An aspartate stood out among the small alanines and glycines along one helix of the target, a secreted protein/lipoprotein from Streptomyces. A helical minibinder of 93 residues lay against this helix and the nearby strands and loops. Nothing was measured in a lab: structures and outcomes alike were computed predictions.

Target sequence: MAKSEAVATYEQYWEEMERLYADSHNNGTGLKQFAAGAALAGAKADSKAMHDKGNLITGTVAVGTPTVTKVDIDRRIPNVMISSCLDITNWKVVESGTKKALPLPKDRLTKYVVVSTVERWPEGWRVIKDEPQGTKC

Starting binder: SEEEAKLEAIVAKSKLKSALKQARQKLKEKGDKKNLEKVESILKKTEETPLKPDKYSKQFNTFKSLFKQVAPIAPKYMLVAIELAEYFESKDN

In silico complex, binder last:
Amino acid sequence: MAKSEAVATYEQYWEEMERLYADSHNNGTGLKQFAAGAALAGAKADSKAMHDKGNLITGTVAVGTPTVTKVDIDRRIPNVMISSCLDITNWKVVESGTKKALPLPKDRLTKYVVVSTVERWPEGWRVIKDEPQGTKC
Amino acid sequence: SEEEAKLEAIVAKSKLKSALKQARQKLKEKGDKKNLEKVESILKKTEETPLKPDKYSKQFNTFKSLFKQVAPIAPKYMLVAIELAEYFESKDN
């Protein structure tokens, strides 16, 4: 129950991240239903900075099979940690006016482990932290 | 505000750690021992920098300084490196 709800929130968080990055008019309204804390603040700052320079990120992300690696429900704010293999192979950085894709390095990390912290709030679960690990998967 | 400064310091620390971990992995693959040692040293300094009330702006500036030391090594156009460079640039004004 708690594990499946946290995983569903994590998957919805990435769906909203896709929408946020792809649309310069997206102000994070959908994302804040599934994110808070450092995860929300960082995503909004990143998307704003990128969009202000006239760039978008388009394409889908695959989150692999997210796995709950730690459950801490004895806290005042219960949380879980999720490990997933994030695959951004299909992401492109494009100029919003021209829709031209910017060149990306061929040896870039496109498939890597991410560890995320998801808290159980009264209004629903929230991804509060999102930490790429630099480990290929 | 204090809450905004706290979030900015948390985000800066998290993004810097992520960039350093990716750089570490890449440098290990290339066998670049000199830059690997530098990245590991900066990662250790980043992890050891506490986030304390009333010092969040100082701590943010510490992370910005550490980013500048690693920026020549980290690939500028990797998605995480792009996010980190844009993040610190947005906070410079």

That aspartate, target Asp46, formed a salt bridge with binder Lys15 and lay close to binder Glu83. The binder's first helix ran from target Gly37 to target Lys136, while its fourth met target Ala45 and Lys53. Each trial mutated the best design so far, called the reference, and was compared with it.

## Trial 1: P75K/Y87W

P75K/Y87W likely favored complex formation, by a large margin. In binder helix 4, Trp87 rested on target Ala45 as the tyrosine had. In helix 3, Lys75 grazed target Pro105, where the proline had made no steady contact. Binder Ser18, Gln22 and Tyr77 gained hydrogen bonds to the target backbone, although the losses included binder Lys17's salt bridge to target Glu131.

The broader ring may have covered the small alanine better, but this trial could not separate the mutations. Both were carried forward.

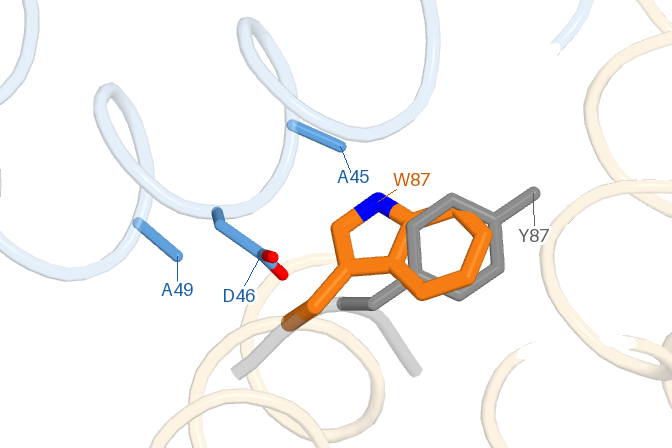
Y87W beside target Ala45, Asp46 and Ala49, with the old side chain gray, the new one orange and target residues blue. Dashes in these pictures mark polar contacts in a single prediction; only those that persist from model to model count as bonds in the text.

## Trial 2: K76W

The bottom line on K76W was far poorer predicted binding. Lys76, in binder helix 3, had only brushed target Pro105, yet with tryptophan there the binder could not be placed reliably. A bulky ring may have been hard to accommodate, but so faint a contact explained little.

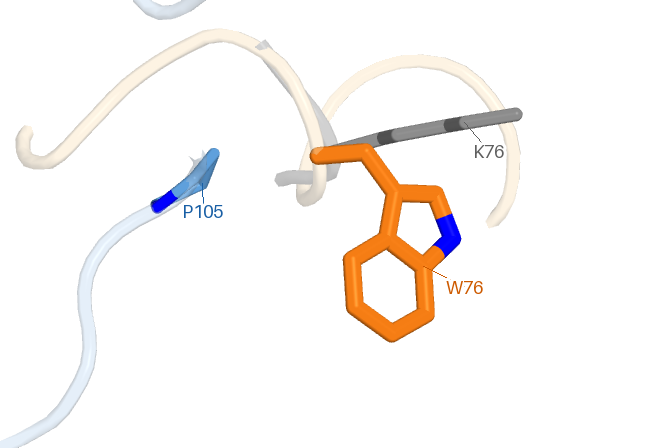
K76W with target Pro105.

## Trial 3: V11W

With V11W introduced, the computed verdict for binding was severe impairment. Val11, in binder helix 1, had nestled against target Ala38, Ala41 and Gly42. Tryptophan lay on target Gly42 and Asp46 instead, hydrogen bonding to the glycine's backbone, while binder Gln22 lost its bond to target Gln133. Small residues let helices approach closely, and the indole probably disturbed that fit.

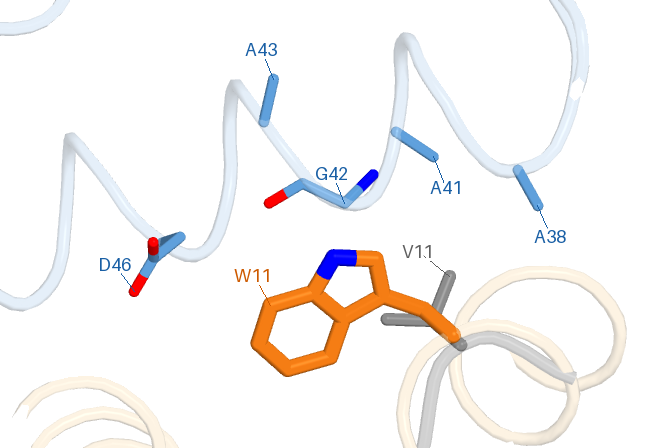
V11W against target Ala38, Ala41, Gly42 and Asp46.

## Trial 4: K75Y/E86Y

Placed in the reference, K75Y/E86Y seemed strongly unfavorable to modelled binding. Glu86, in binder helix 4, had leaned on target Met50 and Lys53 and paired with the lysine's charge, while binder Lys75 had skimmed target Pro105. The variant gave no dependable complex. Removing the salt bridge was a possible cause, but neither tyrosine was tested alone.

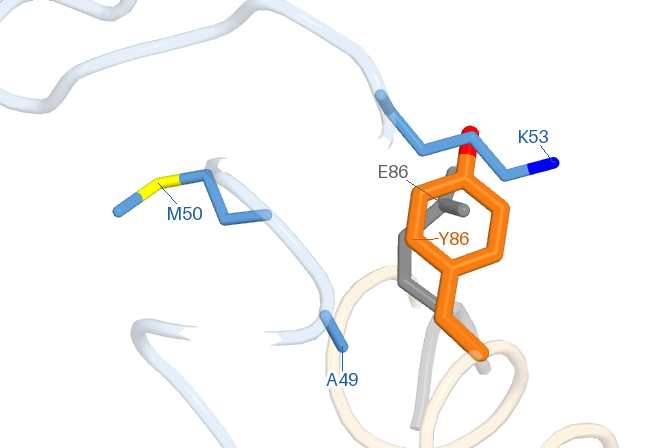
E86Y near target Ala49, Met50 and Lys53.

## Trial 5: V11Q/Y77H

As for V11Q/Y77H, the binder was predicted to end up binding far worse. Tyr77, in binder helix 3, had lain against target Asp107 and shared a backbone-to-backbone hydrogen bond with target Leu109. The mutations shrank that ring and put a longer, polar side chain where binder Val11 had met the target helix. The binder's placement became uncertain, and either change could have been responsible.

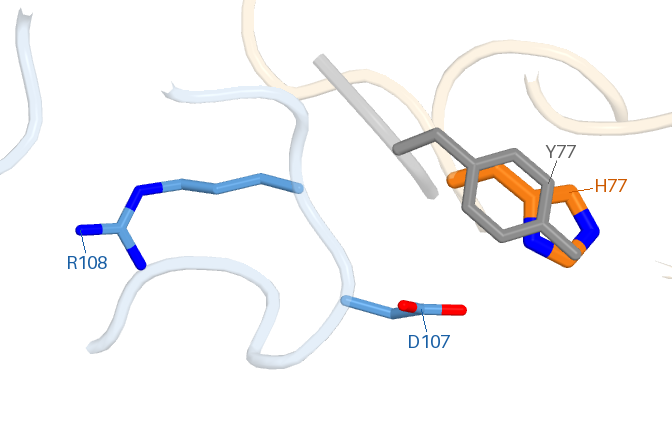
Y77H, laid onto the earlier design's pose, beside target Asp107 and Arg108.

## Trial 6: Q22R

Modelling Q22R suggested much poorer binding to the target. Gln22, in binder helix 1, had touched target Leu109 and Tyr112 and hydrogen bonded to the backbone of target Gln133. Arginine kept the packing and reached target Pro132, but bonded to Tyr112 instead. Binder Ser18 also lost its bond to the Pro132 backbone. These bonds to the target's main chain apparently mattered more than the added contacts.

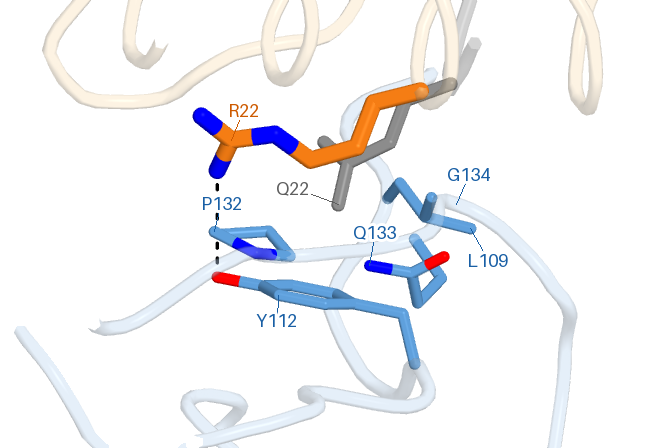
Q22R among target Leu109, Tyr112, Pro132 and Gln133.

## Trial 7: L79I

L79I likely left complex formation unaffected. Leu79, in binder helix 4, had sat against target Ile88 and Trp91. Isoleucine kept Trp91 and traded Ile88 for target Leu104 and Arg108. This largely hydrophobic patch seemed to accept either branching pattern, and the reference kept leucine.

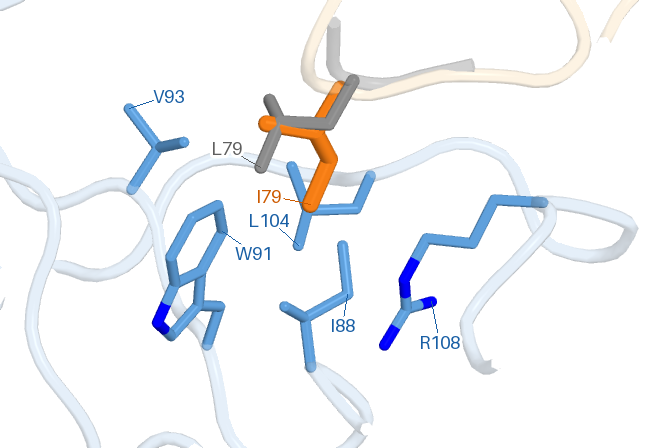
L79I with target Ile88, Trp91, Leu104 and Arg108.

## Trial 8: K75M

For K75M, the bottom line was much weaker predicted binding. Methionine, like lysine, made only glancing contact with target Pro105. In helix 4, binder Glu83 and Glu86 lost their packing against target Ile57 and Met50 respectively, while binder Leu79 gained target Val93. Lysine's charge may have suited this peripheral position, but its local contacts did not account for the drop.

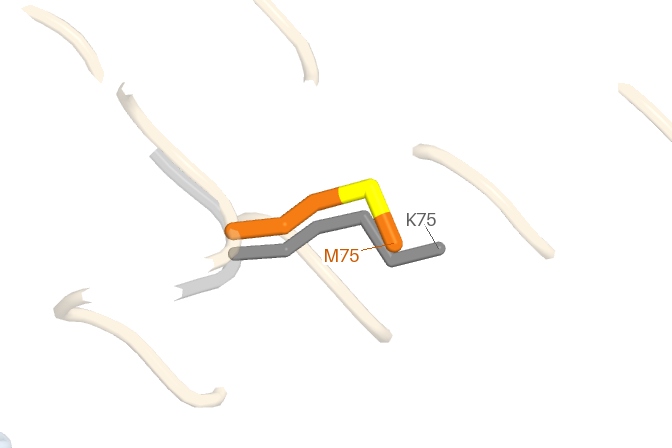
K75M, with no target residue close enough to be drawn.

## Trial 9: S14N/Y77R

Once S14N/Y77R was introduced, the predicted verdict was a large impairment of binding. Ser14, in binder helix 1, had lightly touched target Asp130 and Glu131, and binder Tyr77 had covered target Asp107. An arginine could in principle pair with that aspartate, but no trustworthy arrangement of the complex emerged. The loss could not be assigned to one mutation.

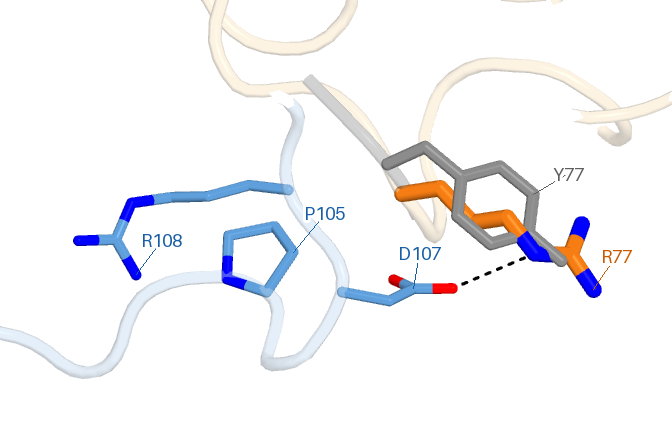
Y77R near target Pro105, Asp107 and Arg108.

## Trial 10: Y77D

In the reference, Y77D appeared highly unfavorable to computed binding. The binder's aromatic ring against target Asp107 became a short acid, and the binder no longer had a well-defined position. Lost packing and repulsion between the two aspartates were plausible reasons, though there was no reliable structure to confirm them.

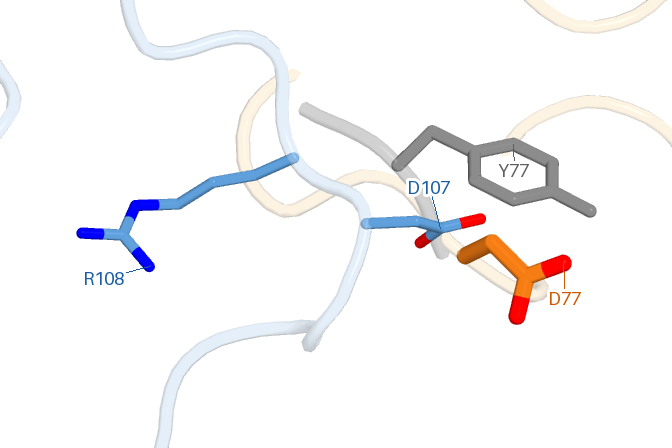
Y77D beside target Asp107 and Arg108.

## Trial 11: K26Q

With K26Q, the binder was expected to bind worse. Lys26, in binder helix 1, had contacted target Asp107 and Leu109, making both a salt bridge to the aspartate and a hydrogen bond to its backbone. Glutamine kept the backbone bond and the leucine contact, and added a hydrogen bond to target Lys136. That apparently did not compensate for the lost bridge and packing at Asp107. Binder Leu7 also left target Gly37.

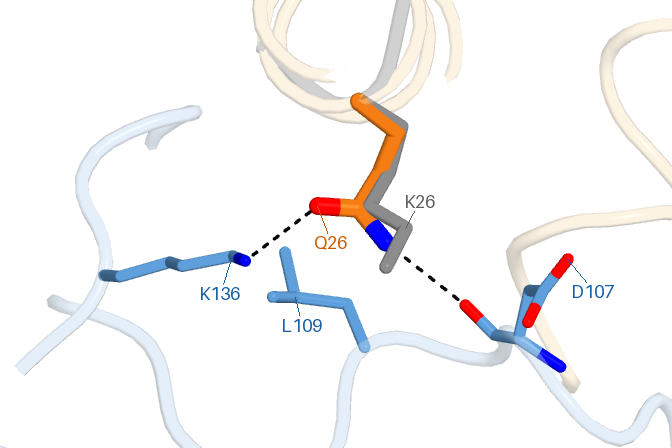
K26Q with target Asp107, Leu109 and Lys136.

## Trial 12: W87F

Evaluating W87F suggested far poorer binding in the modelled complex. Phenylalanine still rested on target Ala45, and the only contact lost was between binder Glu86 and target Met50. The smaller ring probably covered this part of the target helix less well. The result supported a role for tryptophan in the first trial's gain, without showing that it acted alone.

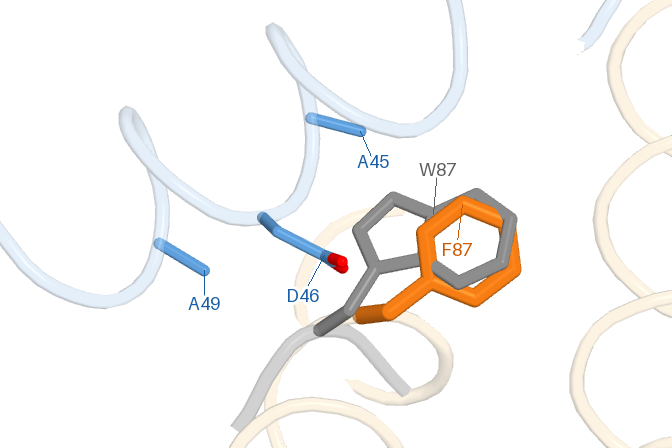
W87F against target Ala45, Asp46 and Ala49.

## Trial 13: E83L

E83L likely favored complex formation. Glu83, in binder helix 4, had touched target Ile57 while holding its negative charge near target Asp46. Leucine fitted against target Asp46, Met50 and Ile57, presumably relieving the repulsion and matching the two hydrophobic side chains better. Binder Glu86 lost its Met50 contact and its salt bridge to target Lys53, so neither appeared essential. This variant became the reference.

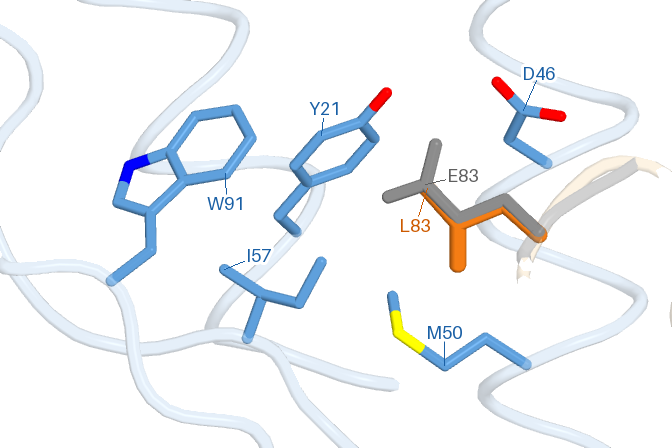
E83L among target Tyr21, Asp46, Met50, Ile57 and Trp91.

## Trial 14: K26Y

The bottom line on K26Y was essentially unaffected predicted binding. In the new reference, binder Lys26 still touched target Asp107 and bonded to its backbone, but the salt bridge came from binder Lys30. Tyrosine made its own hydrogen bond to Asp107, while the Lys30 bridge and some packing elsewhere disappeared. The changes may have balanced out, and the mutation was not kept.

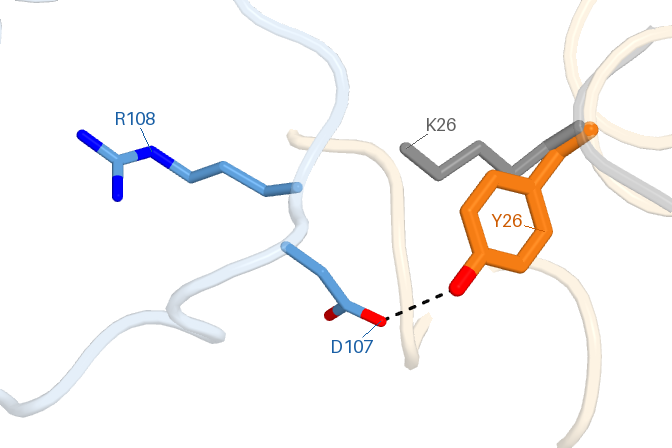
K26Y beside target Asp107 and Arg108.

## Trial 15: Q25R

With Q25R in place, the computed verdict for binding was no real change. Gln25, in binder helix 1, had lain along target Gly134 and Lys136. Arginine retained only the glycine contact, while binder Lys26 picked up target Leu109. The added charge found no acidic partner, which may explain the lack of benefit. Glutamine stayed.

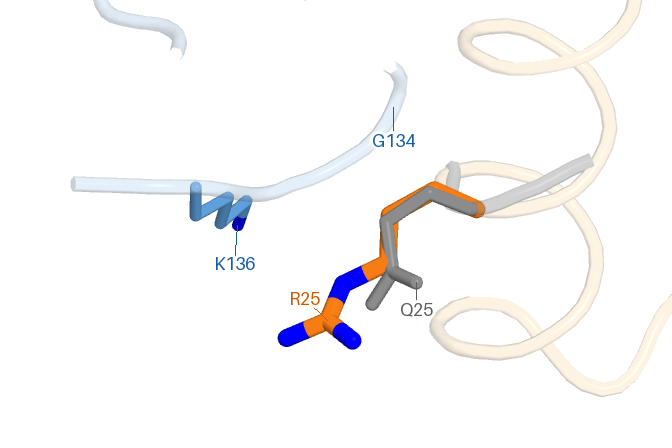
Q25R near target Gly134 and Lys136.

## Trial 16: A74V

Added to the reference, A74V seemed inconsequential for predicted binding. Neither alanine nor valine at this position in binder helix 3 made lasting contact with the target, so the extra hydrophobic bulk probably had nothing there to cover. The reference was unchanged.

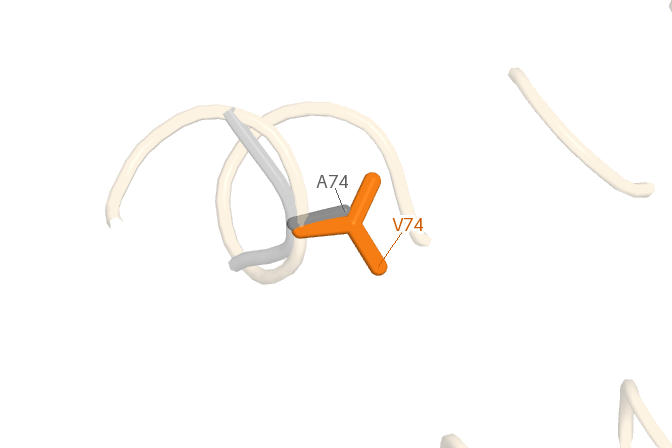
A74V, with no target residue near enough to be shown.

## Trial 17: K26I

As for K26I, the binder was predicted to bind about as well as before. Isoleucine gave up lysine's packing and backbone hydrogen bond at target Asp107 and settled against target Leu109. Hydrophobic contact may have offset the polar loss. The contrast with K26Q could reflect the earlier reference, in which binder Lys26 itself supplied the salt bridge. Lysine was retained.

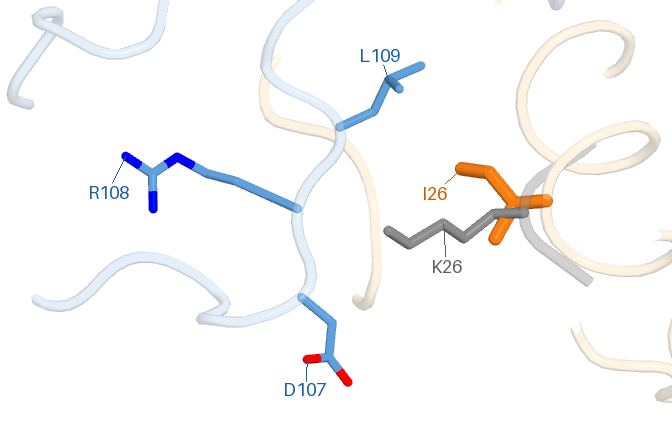
K26I with target Asp107, Arg108 and Leu109.

## Trial 18: Y77Q

Modelling Y77Q suggested poorer binding to the target. Glutamine preserved the main-chain hydrogen bond with target Leu109 but lost tyrosine's packing against target Asp107. The ring itself therefore seemed to contribute, in keeping with every other variant that replaced it.

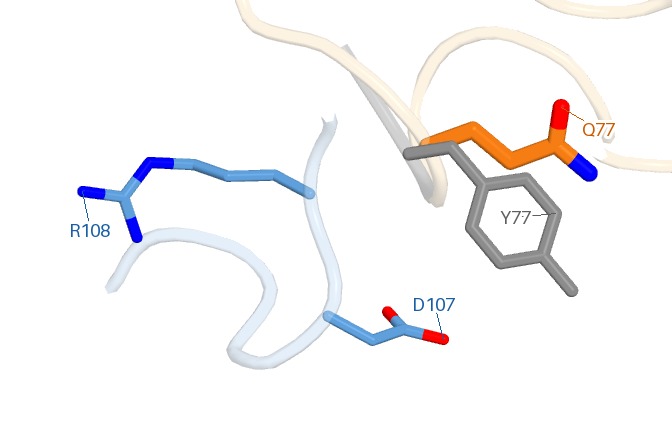
Y77Q beside target Asp107 and Arg108.

## Trial 19: M78S

M78S likely favored complex formation. In the loop between binder helices 3 and 4, methionine had grazed target Leu109, and serine just reached target Arg108. Elsewhere, binder Lys21 gained a hydrogen bond to target Gln133, and binder Val80 met target Pro132. The benefit was probably indirect, with a smaller loop residue letting the helices settle against the target. The mutation was kept.

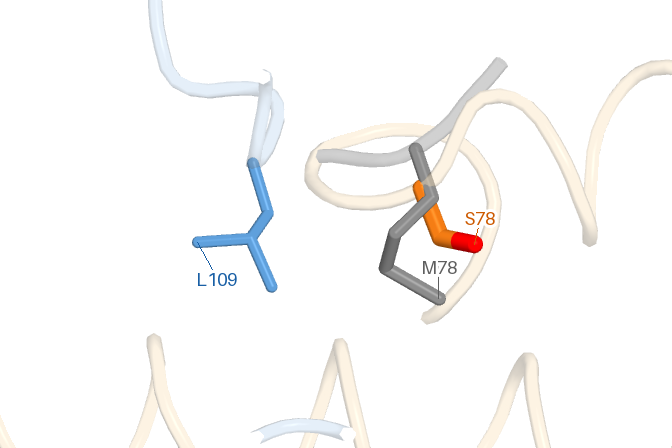
M78S near target Leu109.

## The resulting design

The best design overall carried P75K/M78S/E83L/Y87W. It ranked far above the start, and its interface was predicted with confidence.

Final binder: SEEEAKLEAIVAKSKLKSALKQARQKLKEKGDKKNLEKVESILKKTEETPLKPDKYSKQFNTFKSLFKQVAPIAKKYSLVAILLAEWFESKDN

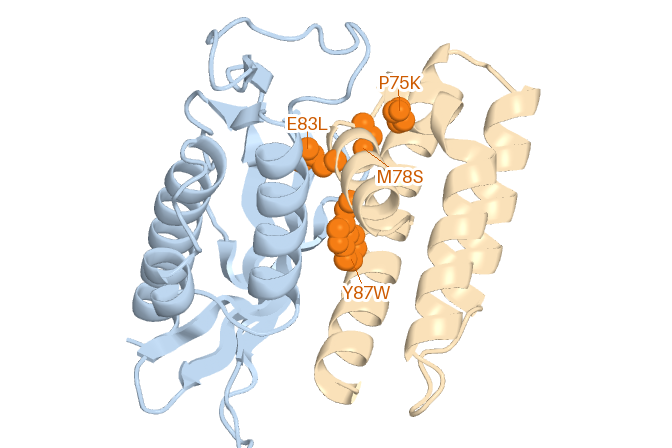
The whole final complex, with the target pale blue, the binder pale orange and side chains that differ from the start as orange spheres.

## What this target wants from a binder

Along binder helix 1, the predictions favored a compact hydrophobic Val11 against the target's alanines and glycine, and Gln22 bonded to the target backbone alongside binder Ser18. Binder Lys15 paired with target Asp46, though it was never varied. In binder helix 4, they favored a broad indole at 87 over target Ala45, leucine at 83 beside target Asp46 and Ile57, and either leucine or isoleucine at 79 against target Trp91. In and after binder helix 3, they preferred lysines at 75 and 76, tyrosine at 77 against target Asp107, and a small serine at 78.

Binder positions 25 and 74 tolerated the substitutions tried, and 26 accepted tyrosine or isoleucine, although glutamine had fared worse in an earlier reference. The predictions argued against tryptophan at 11 or 76, arginine at 22, methionine at 75, a smaller ring at 87, loss of the tyrosine at 77, and acidic side chains facing target Asp46 or Asp107.